# Mutating a nanobody against an Eikenella DUF551 domain-containing protein

Target, the DUF551 domain-containing protein from Eikenella: MTPERIEQERESFEAWISNPAPPVPIDPCQKQKDGRYAYDHIEFAWRAWQARATQSEWISVEDRPPEKEGYYLTCAIGCAVRNCQFDGTYFSYQQYDEEEWEFVEVIWFPDYWLSIPLPPTTNPAA

Starting nanobody, numbered sequentially rather than by an antibody scheme: QVQLVESGGGLVQPGRSLRLSCAASGYPIHKVRMAWYRQAPGKQRELVASIKHNGRIYYADSVKGRFTISRDNGKNTVYLQMNSLKPEDTAVYYCNVNYEDYWGQGTQVTVSS

Structure prediction before any mutation:
């Protein structure tokens, strides 16, 4: 992640960890001199947050489309996130068409795509 | 990145004609469903006409025989030819891509004596 992206993720993380407010008068976002969070459980949560954020980066279709056919999360500016099939050329999704009373395949041109993460393994690391 | 710009509306007398245009950018219109909707004051937006990528066309009963949807793929533009206009056709007309809940400013059509 870029420094700018890390700062954005830190803002989101701090908003999340501060709500609801803790039952005691502590600042969960208090930091040590070296910039680490003062409380070990918060520092560990921040490291996990960053690891997840690194895995979930949207890719611009204009920069590079998916290399393989398959299913991807897609979005466009001002539009919803969609799970779409990619056939090597186009993204598409299924839509109910009230004019024809059937589901139809709809080609759509998202700005960004994201690989769907593999499910968690059945053998978590010890 | 999708942009739809409607134009061609105006004030006309009953029985006259107007041609609306929808210039699209960011995608080829021949690969998608394009549609015209309209919304009169105090009413919900309603489908007027659509043209699918395979050329299949739909018209609402209230406009069938009077309105014609068409497209020019070279100009990436969709048209609505509106003949024999009636006061009940008065509305803001919107162009729409696929089935999106994504709307521009529209173009006002007013049919009045």
């Amino acid at each position: 992640m870029t420094p700018e992206r890390i700062e954005q993720e830190r803002e989101s993380f701090e908003a999340w960890i501060s709500n609801p407010a803790p039952p005691v008068p502590i600042d969960p976002c208090q930091k040590q001199k070296d910039g680490r969070y003062a409380y070990d459980h918060i520092e560990f949560a921040w490291r996990a947050w960053q690891a997840r954020a690194t895995q979930s980066e949207w890719i611009s279709v204009e920069d590079r489309p998916p290399e393989k056919e398959g299913y991807y999360l897609t979005c466009a500016i001002g539009c919803a996130v969609r799970n779409c099939q990619f056939d090597g050329t186009y993204f598409s999704y299924q839509q109910y068409d009230e004019e024809e009373w059937e589901f139809v395949e709809v080609i759509w041109f998202p700005d960004y795509w994201l690989s769907i993460p593999l499910p968690p393994t059945t053998n978590p690391a010890a | 990145q999708v942009q739809l710009v409607e134009s061609g509306g105006g004030l006309v007398q009953p029985g006259r004609s107007l041609r609306l245009s929808c210039a699209a950018s960011g995608y080829p219109i021949h690969k998608v469903r394009m549609a015209w909707y309209r919304q009169a004051p105090g009413k919900q937006r309603e489908l007027v006409a659509s043209i699918k990528h395979n050329g299949r066309i739909y018209y609402a009963d209230s406009v069938k025989g009077r309105f014609t949807i068409s497209r020019d793929n070279g100009k990436n533009t969709v048209y609505l030819q509106m003949n024999s206009l009636k006061p009940e056709d008065t509305a803001v007309y919107y162009c729409n891509v696929n089935y999106e809940d994504y709307w521009g400013q529209g173009t006002q059509v007013t049919v009045s004596s």

All structures and effects on binding here are computed predictions, not measurements.

## Variant 1

Binder Val32, in CDR1, rests against target Phe109. Is alanine in place of Val32 predicted to improve on the starting design?

Result: No, it is a large step backward. No reliable bound arrangement emerges. Alanine is probably too short to reach the aromatic ring.

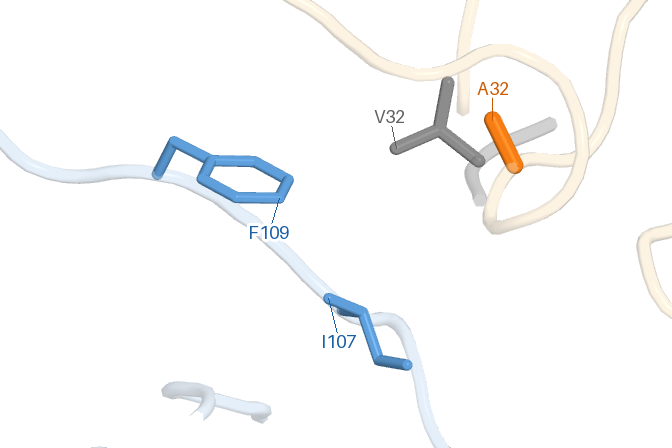
Alanine (orange) in place of binder Val32 (gray), with target Ile107 and Phe109 (blue). These views use one predicted model apiece and draw its polar contacts as dashes; the description keeps to bonds found in a majority of the models.

## Variant 2

Binder Tyr58, in CDR2, touches target Glu99. With phenylalanine in place of Tyr58, which way does predicted binding move?

Result: Neither way, so tyrosine stays. Phenylalanine keeps the contact, suggesting that the hydroxyl adds little.

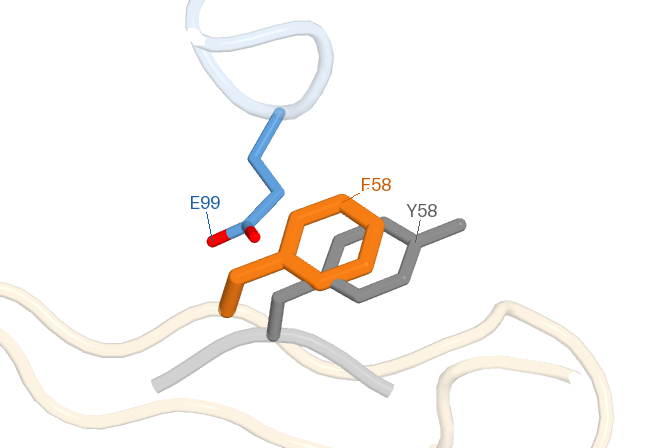
Phenylalanine in place of binder Tyr58, with target Glu99.

## Variant 3

Binder Glu100, in CDR3, forms a salt bridge with target Arg82 and a hydrogen bond with target Tyr93. True or false: alanine in place of Glu100 strengthens predicted binding.

Result: False; it gets much weaker. The binder cannot be placed with confidence, plausibly because a methyl group supplies neither interaction.

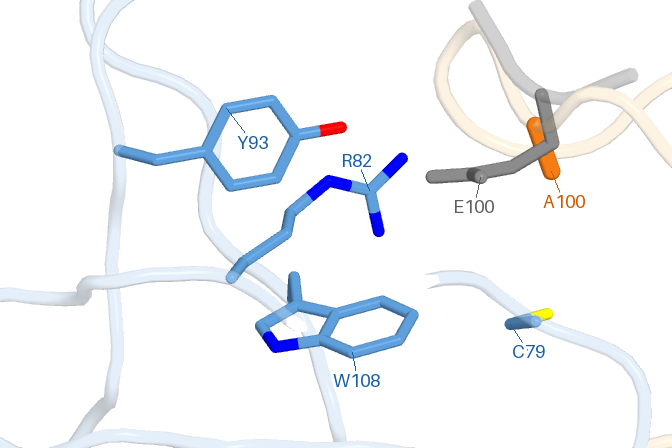
Alanine in place of binder Glu100, overlaid on the earlier pose, with target Arg82 and Tyr93.

## Variant 4

Binder Asn98, in CDR3, contacts target Val106 and hydrogen-bonds to the backbone of target Ile107. Does leucine in place of Asn98 make the modelled binder stickier?

Result: No, far less sticky, and its pose is uncertain. Leucine is similar in size but lacks the amide, so the backbone bond is the likely loss.

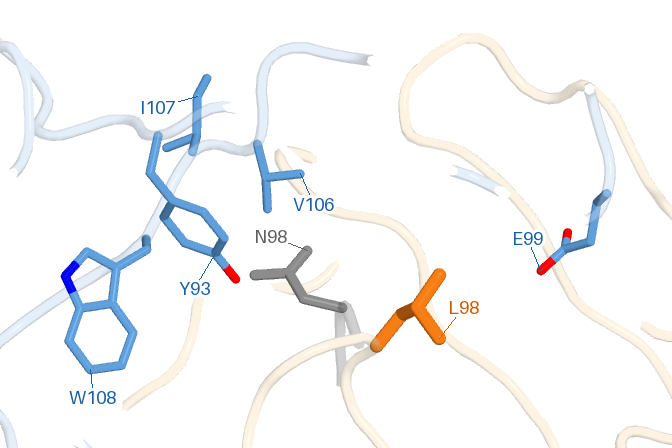
Leucine in place of binder Asn98, overlaid on the earlier pose, with target Val106 and Ile107.

## Variant 5

What happens to predicted binding with leucine in place of binder Val32, which leans on target Phe109?

Result: It weakens, leaving no dependable pose. Since both smaller and larger side chains lose ground, this spot seems to suit valine's compact shape.

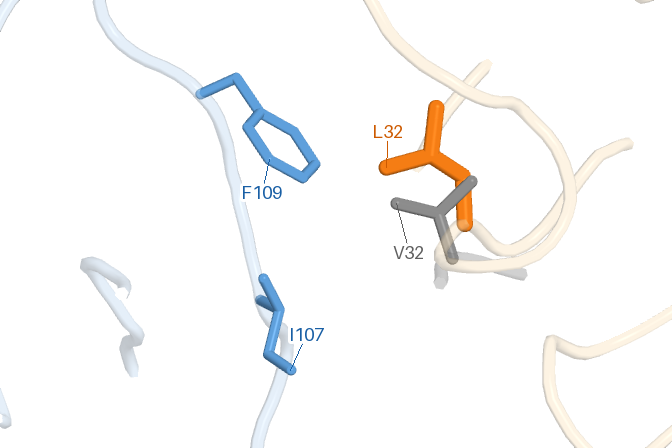
Leucine in place of binder Val32, with target Ile107 and Phe109.

## Variant 6

Binder Tyr99, in CDR3, lies against target Gln95, Asp97 and Val106. Is tryptophan in place of Tyr99 predicted to be an improvement?

Result: Yes, and this variant becomes the working design. Tryptophan touches the same residues, while binder Glu100 gains contact with target Trp108. The broader ring may cover these strand residues more fully.

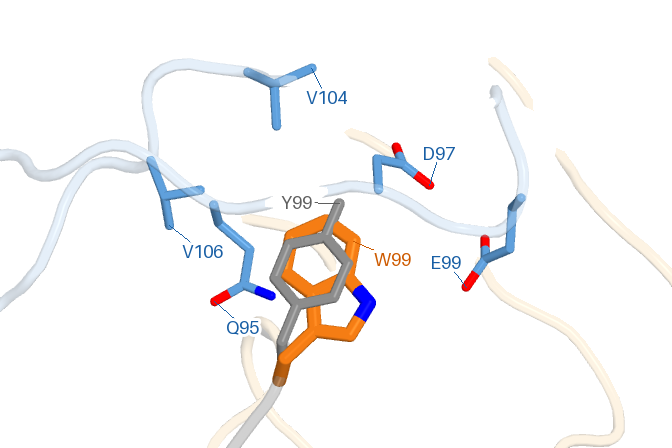
Tryptophan in place of binder Tyr99, with target Gln95, Asp97 and Val106.

## Variant 7

Binder Arg33, in CDR1, forms a salt bridge with target Glu99. In which direction does methionine in place of Arg33 shift computed binding?

Result: Sharply downward, with no trustworthy placement on the target. Methionine is long but neutral, so the missing positive charge probably matters.

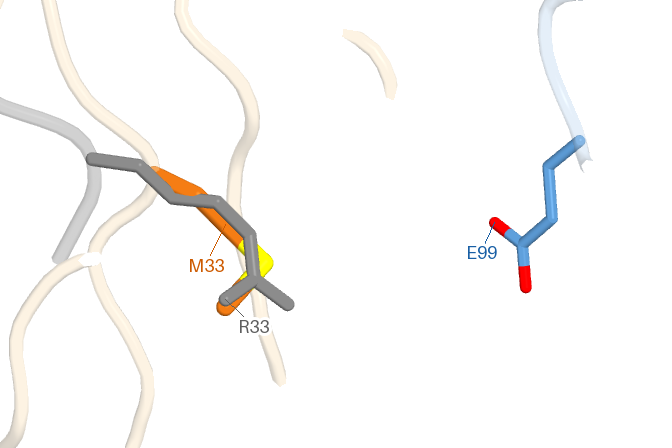
Methionine in place of binder Arg33, with target Glu99.

## Variant 8

Binder Ser50, in CDR2, hydrogen-bonds to target Glu99. True or false: tyrosine in place of Ser50 strengthens modelled binding.

Result: False; it weakens. Tyrosine touches that glutamate without the hydrogen bond, and binder Leu47 and Tyr58 lose contact with it. Binder Val32 also leaves target Phe109. The bulky ring may wedge the surfaces apart.

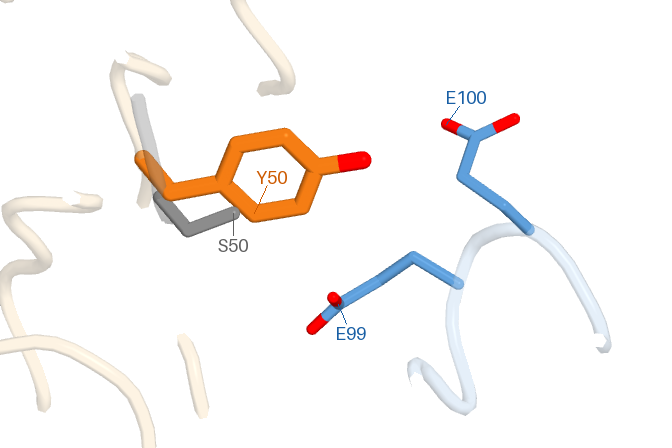
Tyrosine in place of binder Ser50, with target Glu99 and Glu100.

## Variant 9

The working design now carries Trp99, and its Val32 still meets target Phe109. Is alanine in place of Val32 expected to make this version stickier?

Result: No, much less sticky. Alanine makes no consistent target contact. Binder Asn98 loses its bond to target Ile107, and binder Glu100 leaves target Trp108. New contacts from binder Tyr27 to target Trp108 and binder Lys31 to target Tyr90 do not compensate. Valine may help seat CDR3 as well as CDR1.

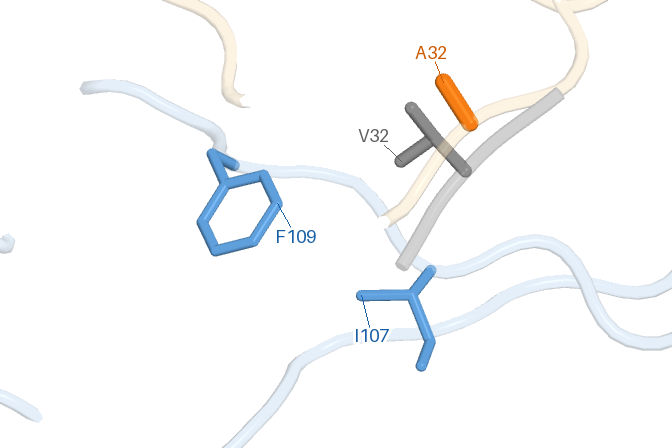
Alanine in place of binder Val32, with target Ile107 and Phe109.

## Variant 10

Binder Tyr27, in CDR1, sits against target Phe109. What happens to predicted binding with tryptophan in place of Tyr27?

Result: It improves greatly, and the mutation joins Trp99 in the working design. The new ring touches target Trp108 and Phe109 and hydrogen-bonds to the latter's backbone. Binder Lys31 trades simple contact with target Tyr90 for a hydrogen bond, while binder Glu100 and Tyr102 reach target Cys79 and Gly78, respectively. Tryptophan likely suits this aromatic loop by combining a wide face with a hydrogen-bond donor.

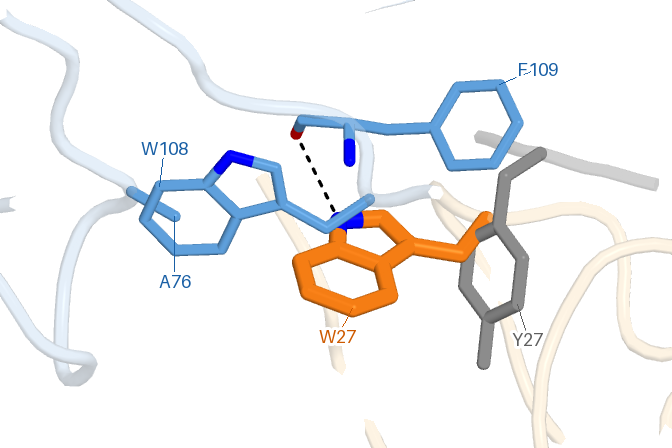
Tryptophan in place of binder Tyr27, with target Ala76, Trp108 and Phe109.

## Variant 11

Binder Tyr102, in CDR3, covers target Gly78 and Cys79. Is tryptophan in place of Tyr102 predicted to improve on the working design?

Result: No, it is a step backward. Tryptophan only grazes target Gly78, and binder Glu100 loses target Trp108, although binder Lys31 gains packing against target Tyr90. The larger ring may fit poorly here.

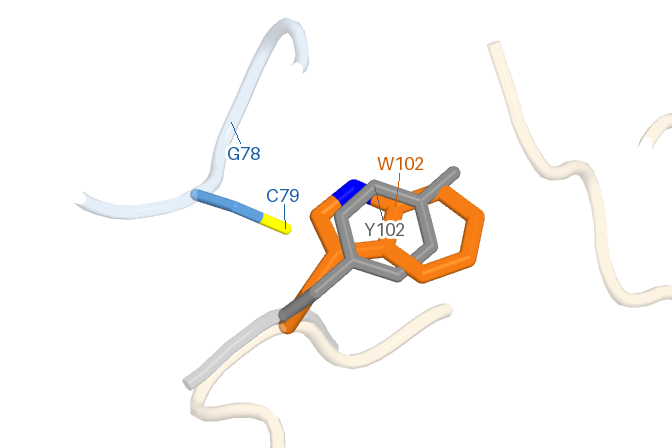
Tryptophan in place of binder Tyr102, with target Gly78 and Cys79.

## Variant 12

Binder Glu100 now touches target Cys79 and Trp108 besides bonding to target Arg82 and Tyr93. Which way does computed binding move with lysine in place of Glu100?

Result: Steeply downward. Lysine touches target Arg82 and Tyr93 and makes a backbone hydrogen bond with the arginine, but their neighboring positive charges probably repel. Binder Asp101 takes over the salt bridge and the contacts with target Tyr93 and Trp108, yet binder Gln1, Trp27 and Lys31 all lose hydrogen bonds.

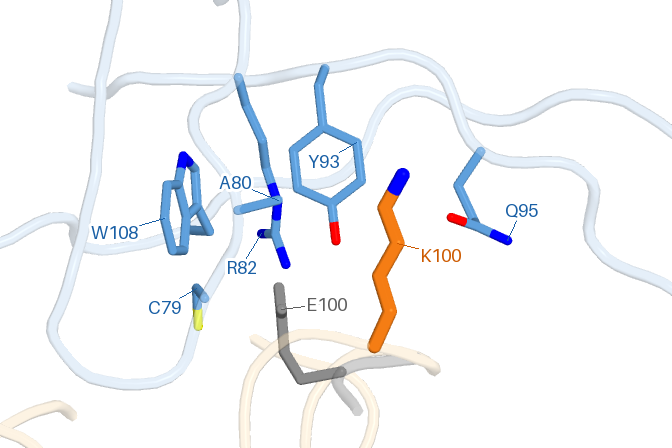
Lysine in place of binder Glu100, with target Cys79, Arg82, Tyr93 and Trp108.

## Variant 13

True or false: valine in place of binder Tyr58, which borders target Glu99, strengthens predicted binding.

Result: False; it is essentially unchanged, and the mutation is not kept. Valine still reaches the glutamate, so an aromatic ring appears unnecessary.

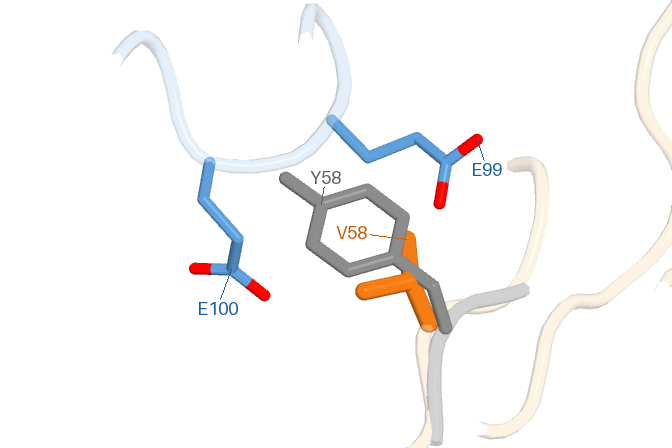
Valine in place of binder Tyr58, with target Glu99 and Glu100.

## Variant 14

Binder Tyr58 offers no charge to its neighbor, target Glu99. Does arginine in place of Tyr58 make the modelled binder stickier?

Result: No, about equally sticky, so the working design stands. Arginine exchanges that contact for a salt bridge with target Glu100, against which binder Arg56 stops packing. The gain and losses may cancel.

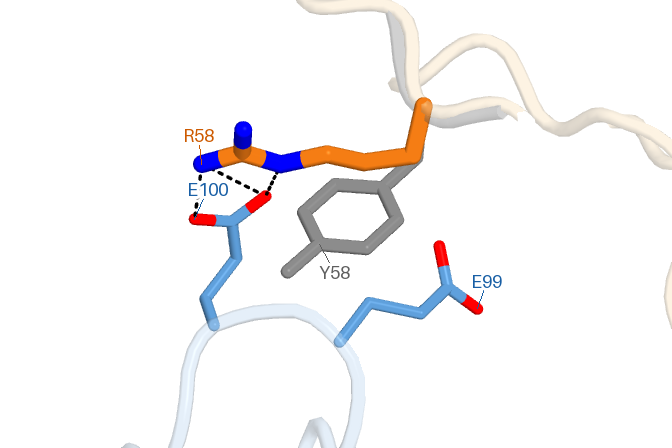
Arginine in place of binder Tyr58, with target Glu99 and Glu100.

## Variant 15

What happens to computed binding with tryptophan in place of binder Tyr58, beside target Glu99?

Result: Very little, and tyrosine is retained. Tryptophan makes the same contact, suggesting a position with room to spare and no reward for filling it.

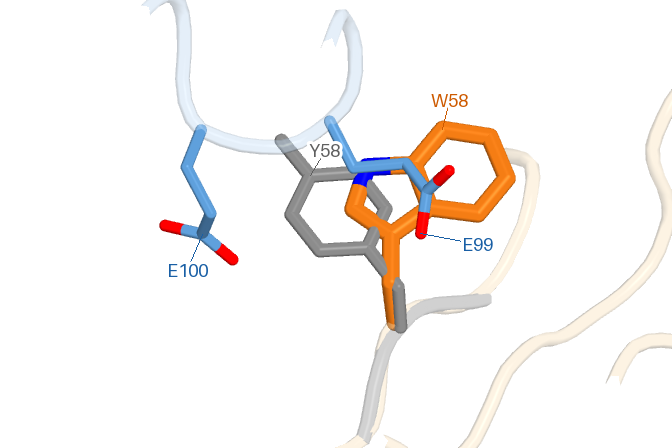
Tryptophan in place of binder Tyr58, with target Glu99 and Glu100.

## Variant 16

Binder Asn98 still touches target Val106 and bonds to the backbone of target Ile107. Is isoleucine in place of Asn98 a predicted improvement?

Result: No, it is a major setback, with no convincing bound pose. Like leucine, isoleucine has a side chain that cannot hydrogen-bond, which may leave the target backbone without a partner.

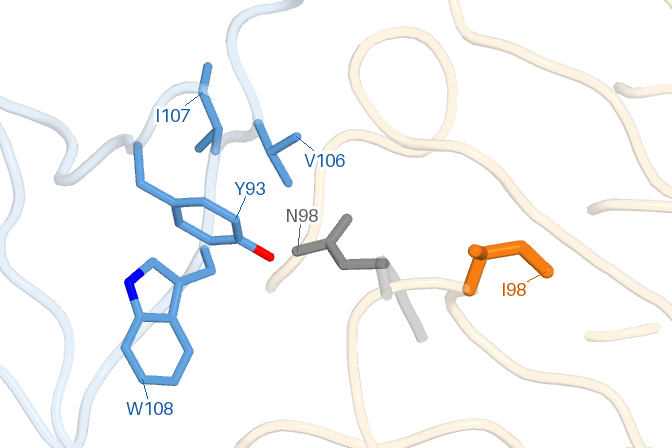
Isoleucine in place of binder Asn98, with target Val106 and Ile107.

## Variant 17

Binder Arg33 remains paired with target Glu99. In which direction does glutamate in place of Arg33 move predicted binding?

Result: Far downward, and the binder's placement becomes uncertain. Two acids would repel, but neutral methionine also fares badly, so losing the salt bridge may be explanation enough.

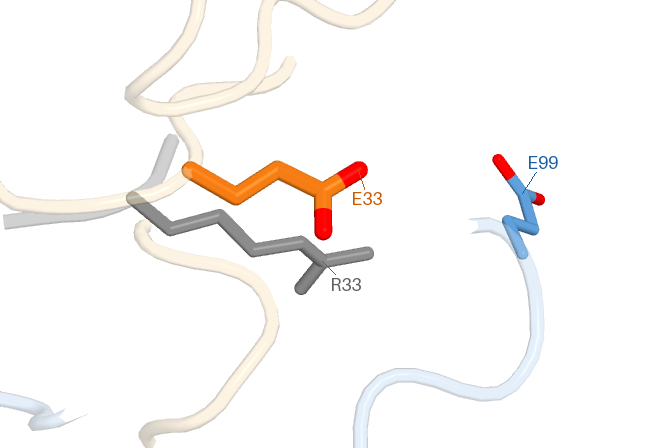
Glutamate in place of binder Arg33, with target Glu99.

## The final design and what the target wants

The best design has tryptophan in place of both Tyr27 and Tyr99. It is predicted to bind far better than the starting nanobody, with moderate confidence in the modelled interface.

Final sequence: QVQLVESGGGLVQPGRSLRLSCAASGWPIHKVRMAWYRQAPGKQRELVASIKHNGRIYYADSVKGRFTISRDNGKNTVYLQMNSLKPEDTAVYYCNVNWEDYWGQGTQVTVSS

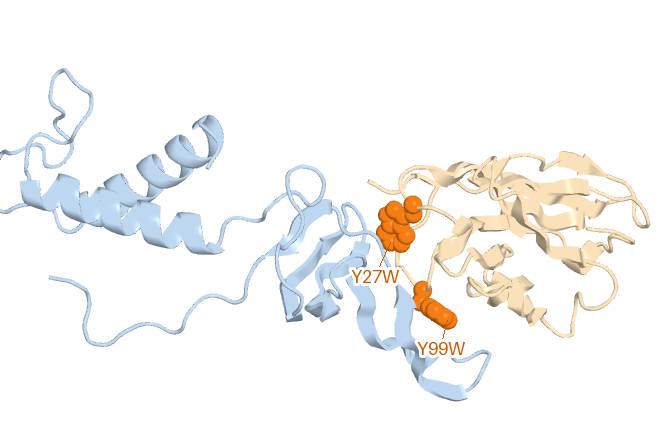
The final complex, with the target pale blue, the binder pale orange and binder Trp27 and Trp99 as orange spheres.

The predictions favor tryptophan at binder position 27, against target Trp108 and Phe109, and at position 99, over target Gln95, Asp97 and Val106. They also favor keeping a compact valine at 32 beside target Phe109.

The preferred polar partners on the binder are arginine at 33 and a small serine at 50 for target Glu99, asparagine at 98 for the backbone of target Ile107, and glutamate at 100 for target Arg82 and Tyr93. Binder position 58 tolerates every replacement tried without benefiting.

The predictions disfavor removing or reversing the binder's charges at 33 and 100, putting hydrophobic side chains at 98, resizing 32, and adding bulk at 50 or 102.